Client: What is the most distinctive residue at this site on the Herbaspirillum signal peptide protein?

Consultant: An isoleucine on a strand, a greasy spot ringed by aspartates and glutamates.

Client: The target sequence is: MGSLMLRRGLLAAALALVSATAPAPSEAASSGPAANAAEGSLQQTLMTHALVLRGQIDGREIQLSLQPKKNEDGLEGRYFFFGGSPEILVAGEVDGDDLIMEESVNGKDVSGQWEGRRQGQSITGTWSSADGAVTKPFALQLP

The starting design, an 81-residue minibinder, is: MSKERFERLLRLYAKRDVRRALEGGFDYEKLKGYSAEEIKEFFKNNPHIVYAVLREALEKDPEAYERYLELVKEVLEELGQ

Structure prediction before any mutation:
């Protein structure tokens, strides 16, 4: 059952959890959550503002729009690849500077998963296929 | 990553999975009354709620699994306020 501790999909999910951990050895960005870890955070920004972010998934340029859902907790949005792709729907959750999203090409089935973290003026992390078998880096720039 | 960030990610996953359970029409009051072990069994019996990838990862890390289940209960308690 997973010879090296992790299945392929398990490795992708574990890497998503661990990638948010291992590549960022410093966690000093927000060590004092007294007032609110949300103030000045990605979470705080998205509570009041939609964001339009440009970036890349594995070197392919995208534009992502994210906003709080109107009548419920959580985030919704869409993105597209430059060069004429259809829009892909996303739904997500944010806590502080940590973000997870699920995406759907057809509006019904999950086609991909995102896990990322804001650091400074960017959000970086891992995009994974629905089964976790394919993973790709992503980076998004805050306006 | 710090243990603190790992816990935040587990909380985000717990929040997502609780939301998915409730969107699937499961009774909030019943779920809120479950013990951690009952939640674990419920998720196993409803595999569309917790992705197999996450479930398999948690099964390989019992300490993380226990923490994830505690976070599921905390999320359920928060919704009841």
């Amino acid at each position: 059952m997973g010879s090296l501790m992790l299945r392929r999909g398990l490795l992708a999910a574990a890497l998503a959890l661990v990638s948010a951990t291992a590549p960022a050895p410093s966690e000093a960005a927000s060590s004092g959550p007294a007032a609110n870890a949300a103030e000045g955070s990605l979470q705080q920004t998205l509570m009041t503002h939609a964001l339009v972010l440009r970036g890349q998934i594995d070197g392919r340029e995208i534009q992502l729009s994210l906003q709080p859902k109107k009548n419920e907790d959580g985030l919704e949005g869409r993105y597209f690849f430059f060069g004429g792709s259809p829009e892909i729907l996303v739904a997500g959750e944010v806590d502080g500077d940590d973000l997870i999203m699920e995406e759907s090409v057809n509006g019904k089935d999950v086609s991909g998963q995102w896990e990322g973290r804001r650091q400074g003026q960017s959000i970086t992390g891992t995009w994974s296929s629905a089964d976790g078998a394919v993973t790709k880096p992503f980076a998004l720039q805050l306006p | 990553m710090s243990k603190e960030r790992f816990e935040r990610l587990l909380r985000l996953y717990a929040k997502r999975d609780v939301r998915r359970a409730l969107e699937g029409g499961f009774d909030y009051e019943k779920l809120k009354g479950y013990s951690a072990e009952e939640i674990k069994e419920f998720f196993k019996n409803n595999p569309h709620i917790v992705y197999a990838v996450l479930r398999e990862a948690l099964e390989k890390d019992p300490e993380a699994y226990e923490r994830y289940l505690e976070l599921v209960k905390e999320v359920l308690e928060e919704l009841g306020q």

How do they meet?

Consultant: The binder's first helix lies across the target's strands. Its Leu12, Tyr13 and Arg16 cover that isoleucine, Ile100, while its basic side chains pair with the surrounding acids. Every structure I describe, and every gain, loss or tie, is computed rather than measured.

Client: Would you expect Arg5His/Leu12Phe to loosen the binder's hold?

Consultant: Yes, it is predicted to loosen. Arg5 forms a salt bridge with the target's Asp98, and Leu12 nestles among the target's Glu93, Val94, Asp95, Asp98 and Ile100. The mutant has no reliable placement. Histidine is mostly uncharged and phenylalanine is bulkier than leucine, so either could be responsible.

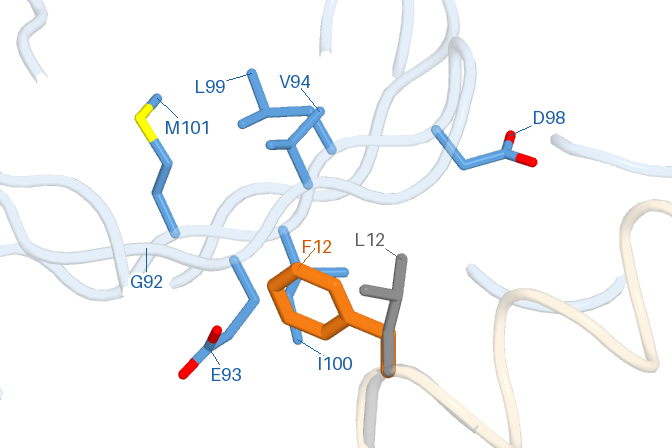
Leu12Phe, overlaid on the earlier pose near Glu93, Val94, Asp98 and Ile100, with the old side chain gray, the new one orange and target residues blue. These views use one predicted model apiece and draw its polar contacts as dashes; the description keeps to bonds found in a majority of the models.

Client: So if I introduce Arg20Met/Glu56Asp, does binding go down?

Consultant: Yes, predicted binding drops. Arg20 pairs with the target's Glu102, while Glu56, in the fourth helix, only grazes the target's Arg7. Replacing arginine's charged head seems the bigger disturbance, but the mutant's position is uncertain and the two effects cannot be separated.

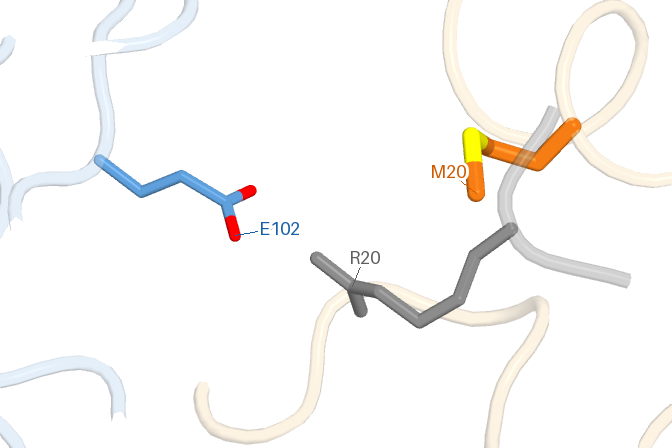
Arg20Met beside the target's Glu102.

Client: Predict the consequence of Val53Ile/Glu56Asp for target engagement.

Consultant: Probably weaker engagement. Val53, early in the fourth helix, just brushes the target's Gly9 and Asp131. These modest changes leave no dependable pose, and the faint original contacts don't explain why.

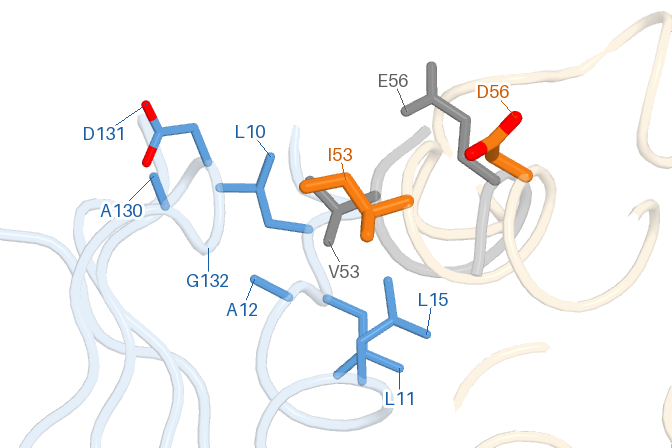
Val53Ile/Glu56Asp near the target's Leu10, Leu11, Asp131 and Gly132.

Client: Tell me whether Arg20Lys/Tyr51Ile improves affinity.

Consultant: No, predicted affinity drops sharply. Arg20 bridges to the target's Glu102, and Tyr51, in a loop, rests against the target's Gln113. Lysine keeps the charge but shortens the reach, and isoleucine lacks the ring and hydroxyl. Either might account for the mutant's failure to dock convincingly.

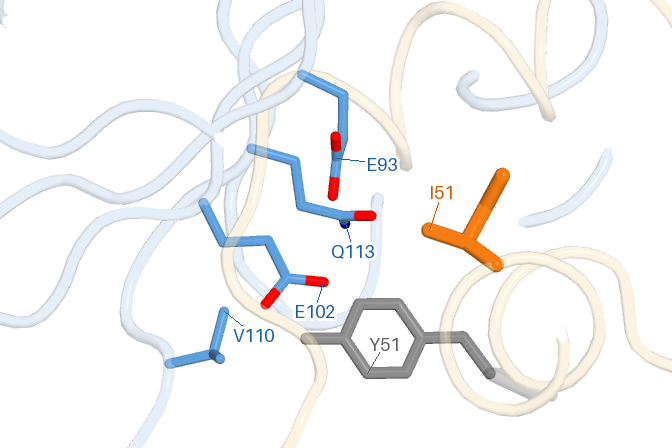
Tyr51Ile, overlaid on the earlier pose near the target's Glu102, Val110 and Gln113.

Client: Would Ser2Tyr/Arg20Lys loosen the hold?

Consultant: Yes, the modelled hold loosens. Ser2, in the opening loop, has no lasting target contact, so suspicion falls on the exchange facing the target's Glu102. With no clear pose, though, I cannot rule out the added tyrosine.

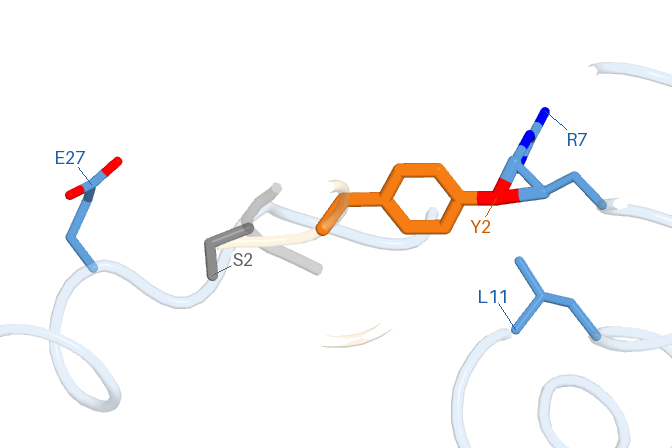
Ser2Tyr near the target's Arg7, Leu11 and Glu27.

Client: If I introduce Lys15His/Arg16Asn, does binding go down?

Consultant: Yes, it is predicted to drop steeply. Lys15 pairs with the target's Asp73 and Glu93, and Arg16 lies over the target's Ile100 to reach Glu102. The mutant finds no settled position. Shorter, largely neutral replacements plausibly sacrifice both reach and attraction to this acidic surface.

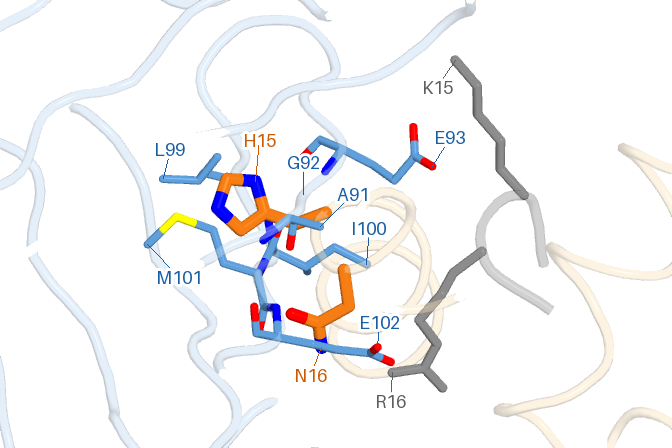
Lys15His/Arg16Asn, overlaid on the earlier pose near the target's Glu93, Ile100 and Glu102.

Client: What does Tyr13Arg/Lys15Tyr do to engagement?

Consultant: Probably much weaker engagement. Tyr13 covers the target's Ile100 with its ring and hydrogen-bonds to Glu115. Arginine may be a poor substitute against that greasy spot, while tyrosine at 15 cannot form lysine's salt bridges. The mutant cannot be placed reliably, so both explanations remain open.

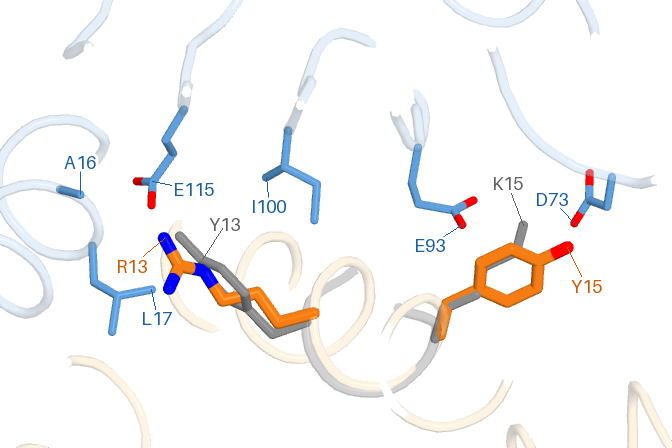
Tyr13Arg/Lys15Tyr, overlaid on the earlier pose near the target's Asp73, Glu93, Ile100 and Glu115.

Client: Tell me whether Arg16Gln/Gly80Glu improves affinity.

Consultant: Yes, predicted affinity improves greatly, and this becomes the running best. Gln16 gives up arginine's salt bridge to the target's Glu102, yet still lies against that residue and Ile100, and adds a hydrogen bond to the target's Gln113. The binder shifts, bringing its Tyr13 against Gln113 and its Arg20 against the target's Val110, while its Lys15 loses the bridge to Glu93. Position 80, near the binder's end, has no steady contact before or after. Glutamine's amide, able to donate and accept hydrogen bonds, is the likelier cause, though it is not tested alone.

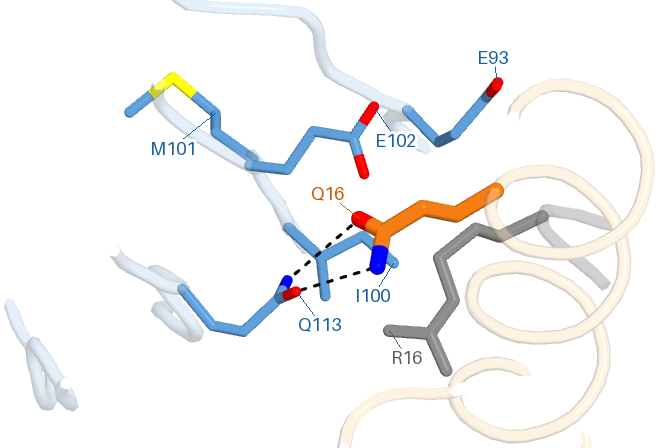
Arg16Gln among the target's Ile100, Glu102 and Gln113.

Client: Would you expect Leu54Phe to loosen that hold?

Consultant: Yes, it is expected to loosen considerably. Leu54, in the fourth helix, makes no regular target contact, whereas phenylalanine reaches the target's Leu11. But the binder moves: its Tyr13 leaves the target's Gln113, and its Arg19 no longer rests against Asp73. The new greasy contact apparently costs a better fit elsewhere.

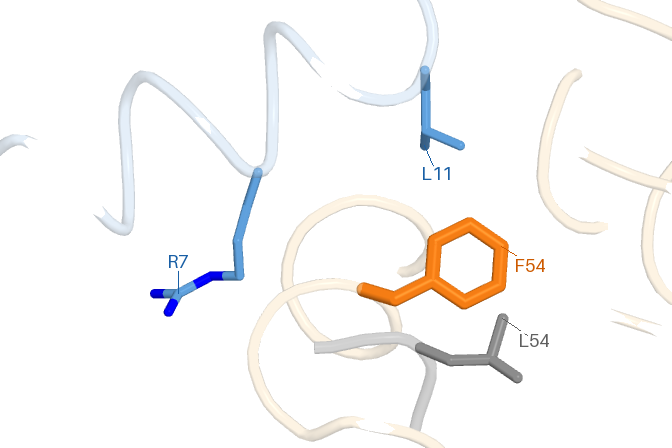
Leu54Phe near the target's Arg7 and Leu11.

Client: So if I introduce Arg20Lys alone, does binding go down?

Consultant: Yes, computed binding falls steeply. In the running best, Arg20 pairs with the target's Glu102 and leans on Val110. With lysine, no trustworthy pose emerges. Positive charge is evidently not enough, and arginine's length and flat guanidinium group may be what fits here.

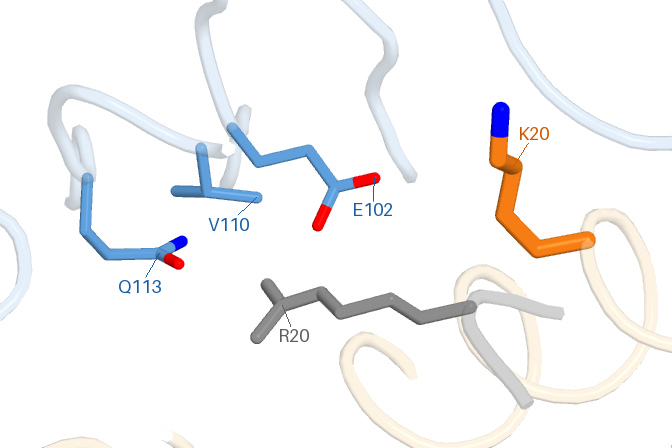
Arg20Lys, overlaid on the earlier pose near the target's Glu102, Val110 and Gln113.

Client: Predict the consequence of Arg19Met/Tyr51His.

Consultant: Probably far weaker engagement. Arg19 bridges to the target's Asp73 and Glu93 and hydrogen-bonds to the Asp73 backbone; methionine holds on to none of these. His51 keeps tyrosine's contact with the target's Gln113 and adds a hydrogen bond to Glu102. As the pose shifts, the binder's Arg5, Lys15 and Gln16 gain polar contacts, but its Tyr13 loses Gln113 and the bond to Glu115, and its Gln16 loses the bond to Gln113. The gains seemingly cannot repay those losses, whichever substitution drives them.

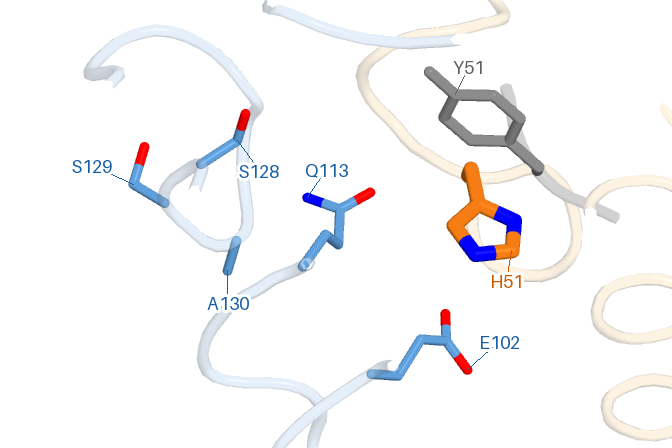
Tyr51His near the target's Glu102, Gln113 and Ser128.

Client: Does Leu10Pro/Ala64Met improve affinity?

Consultant: No, predicted affinity drops heavily. Neither binder position keeps up a target contact, yet the mutant has no convincing pose. Proline lacks the backbone hydrogen a helix needs, so it probably distorts the first helix, which carries most of the interface. Methionine's bulk in the fifth helix could also contribute.

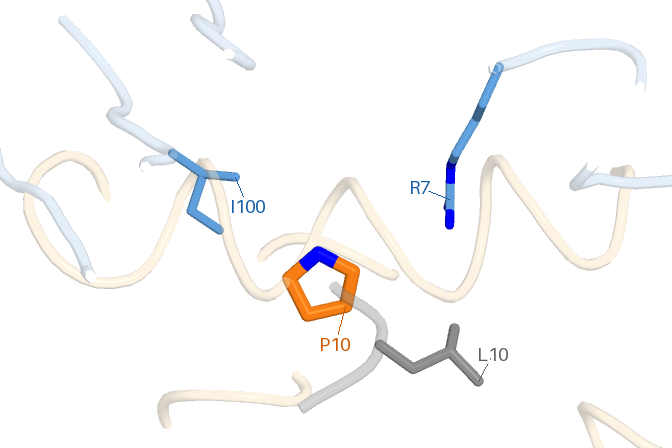
Leu10Pro, overlaid on the earlier pose near the target's Arg7 and Ile100.

Client: Would Val53Pro loosen the hold?

Consultant: No, it is predicted to tighten, giving a new running best. Valine only skims the target's Gly132, while proline settles against both Asp131 and Gly132. The pose adjusts and the binder's Arg20 leaves the target's Val110. Proline is well tolerated in a helix's first turn, where this one sits, and its compact ring seems to suit that target loop.

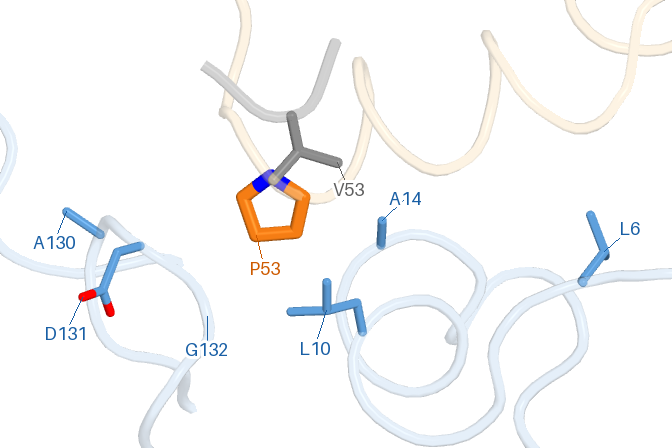
Val53Pro beside the target's Ala130, Asp131 and Gly132.

Client: If I introduce Pro53Trp/Leu54Tyr, does binding go down?

Consultant: Yes, modelled binding drops sharply. Pro53 fits against the target's Asp131 and Gly132, and Leu54 has no stable target partner. The mutant's placement is unresolved. Large rings may crowd this corner, consistent with phenylalanine at 54, though tryptophan's share is unknown.

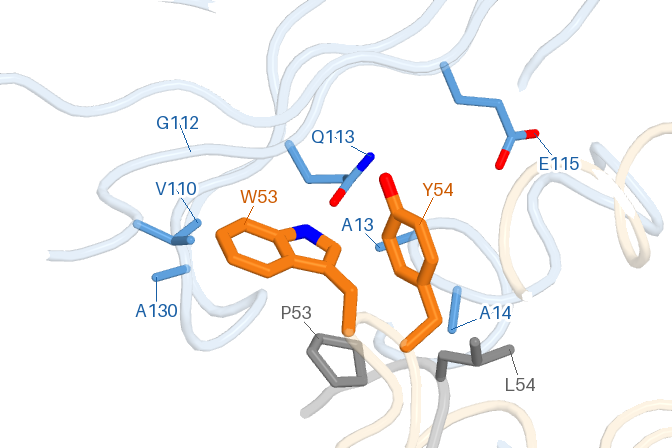
Pro53Trp/Leu54Tyr, overlaid on the earlier pose near the target's Gln113, Glu115 and Ala130.

Client: What is the consequence of Glu78Lys for engagement?

Consultant: Probably no real change, so the running best stands. The pose moves, but neither glutamate nor lysine at this fifth-helix position engages the target. Added positive charge seems to bring little so far from the acidic site.

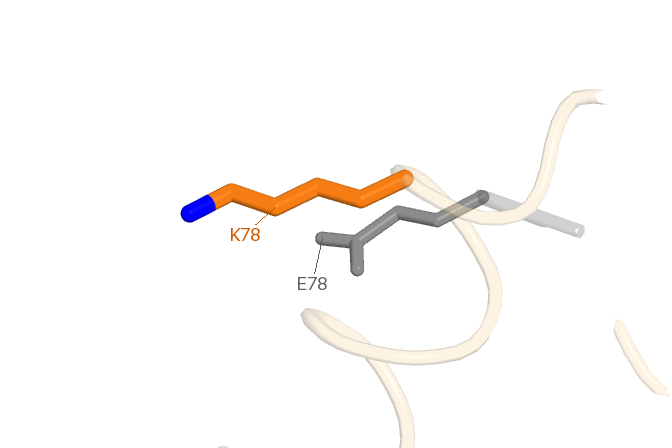
Glu78Lys, with no target residue close enough to be drawn.

Client: Tell me whether Lys15Asn/Glu23Leu improves affinity.

Consultant: No, predicted affinity drops. Asn15 still touches the target's Glu93 but loses lysine's salt bridge to Asp73, and Leu23 loses glutamate's glancing contact with the target's Lys69. The binder shifts, and its Arg20 presses closer against Glu102. The missing bridge is the likelier cost, although the substitutions come together.

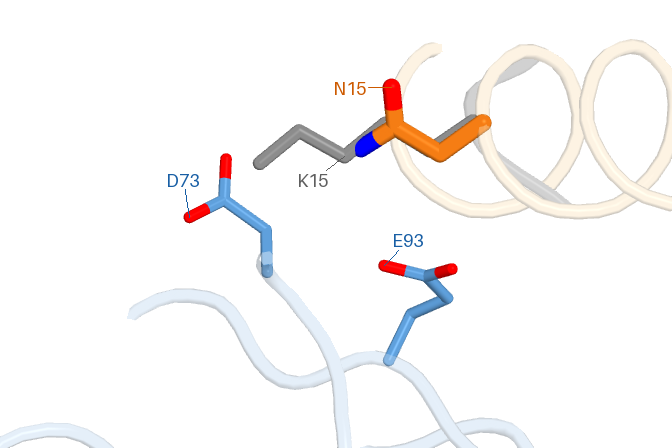
Lys15Asn beside the target's Asp73 and Glu93.

Client: Would you expect Tyr28Leu/Ala57Leu to loosen the hold?

Consultant: No, the computed hold tightens, and this is now the running best. Position 28, in the second helix, stays clear of the target. Ala57, in the fourth, rests on the target's Leu11, whereas leucine merely brushes the target's Leu15. The binder's Arg20 regains Val110 and loses its bridge to Glu102. These contacts don't readily explain the gain; better packing within the binder is one possibility.

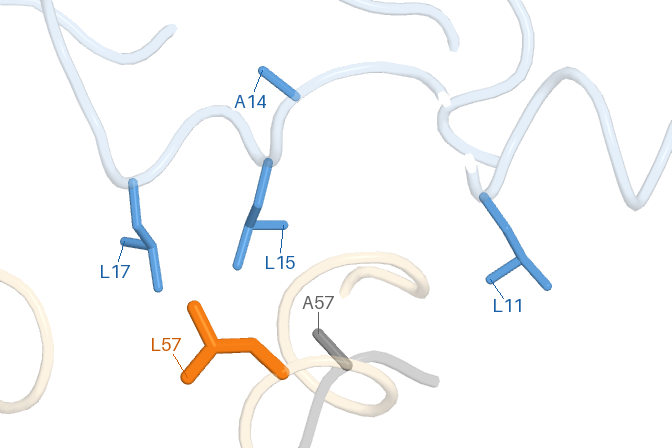
Ala57Leu near the target's Leu11, Ala14, Leu15 and Leu17.

Client: So if I introduce Gln16Asn/Leu57Ala, does binding go down?

Consultant: Yes, it is predicted to fall greatly. Gln16 lies over the target's Ile100 and hydrogen-bonds to Glu102 and Gln113, while Leu57 has only its light touch on the target's Leu15. The mutant has no credible pose. Asparagine carries the same amide one carbon closer to the backbone and may fall short, although the return to alanine could contribute.

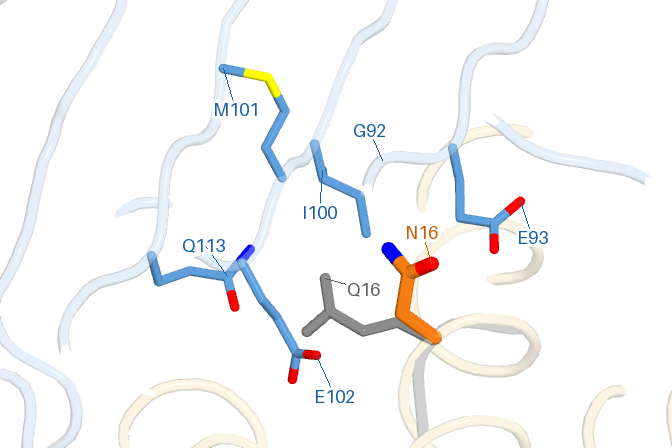
Gln16Asn, overlaid on the earlier pose near the target's Ile100, Glu102 and Gln113.

Client: Which design is best overall?

Consultant: The one carrying Arg16Gln/Tyr28Leu/Val53Pro/Ala57Leu/Gly80Glu. It is predicted to bind far better than the start, with a confidently modelled interface.

Its sequence is: MSKERFERLLRLYAKQDVRRALEGGFDLEKLKGYSAEEIKEFFKNNPHIVYAPLRELLEKDPEAYERYLELVKEVLEELEQ

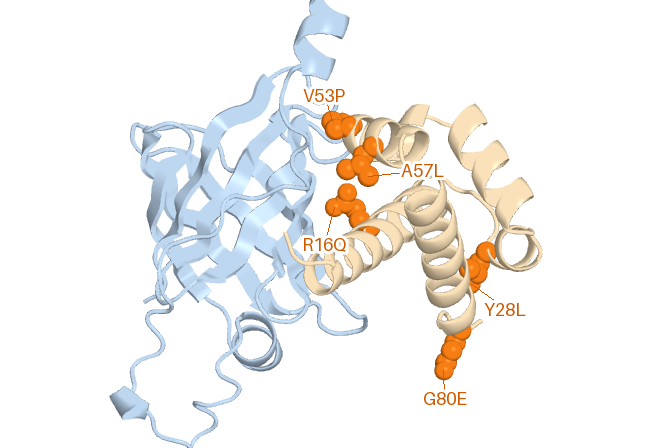
The final complex, with the target pale blue, the binder pale orange and side chains that differ from the start as orange spheres.

Client: What does this target want from a binder?

Consultant: The predictions favor an intact helix covering the target's Ile100 with leucine at 12, tyrosine at 13 and glutamine at 16. The tyrosine also bonds to the target's Glu115, and the glutamine to Glu102 and Gln113. Around them, they favor long basic side chains: the binder's Arg5 and Arg8 for Asp98, Lys15 for Asp73, and Arg19 for Glu93 and Glu102. Position 20 prefers arginine, even though it ends up against the target's Val110 without a salt bridge. Beyond that helix, the binder's Tyr51 meets the target's Gln113 and Ser128, and a compact proline at 53 suits Asp131 and Gly132.

They disfavor lysine at 20 and phenylalanine at 54. On the less certain evidence of paired substitutions, they also argue against asparagine at 16, removing the charge at 15 or 19, replacing either interface tyrosine, and proline in the middle of the first helix.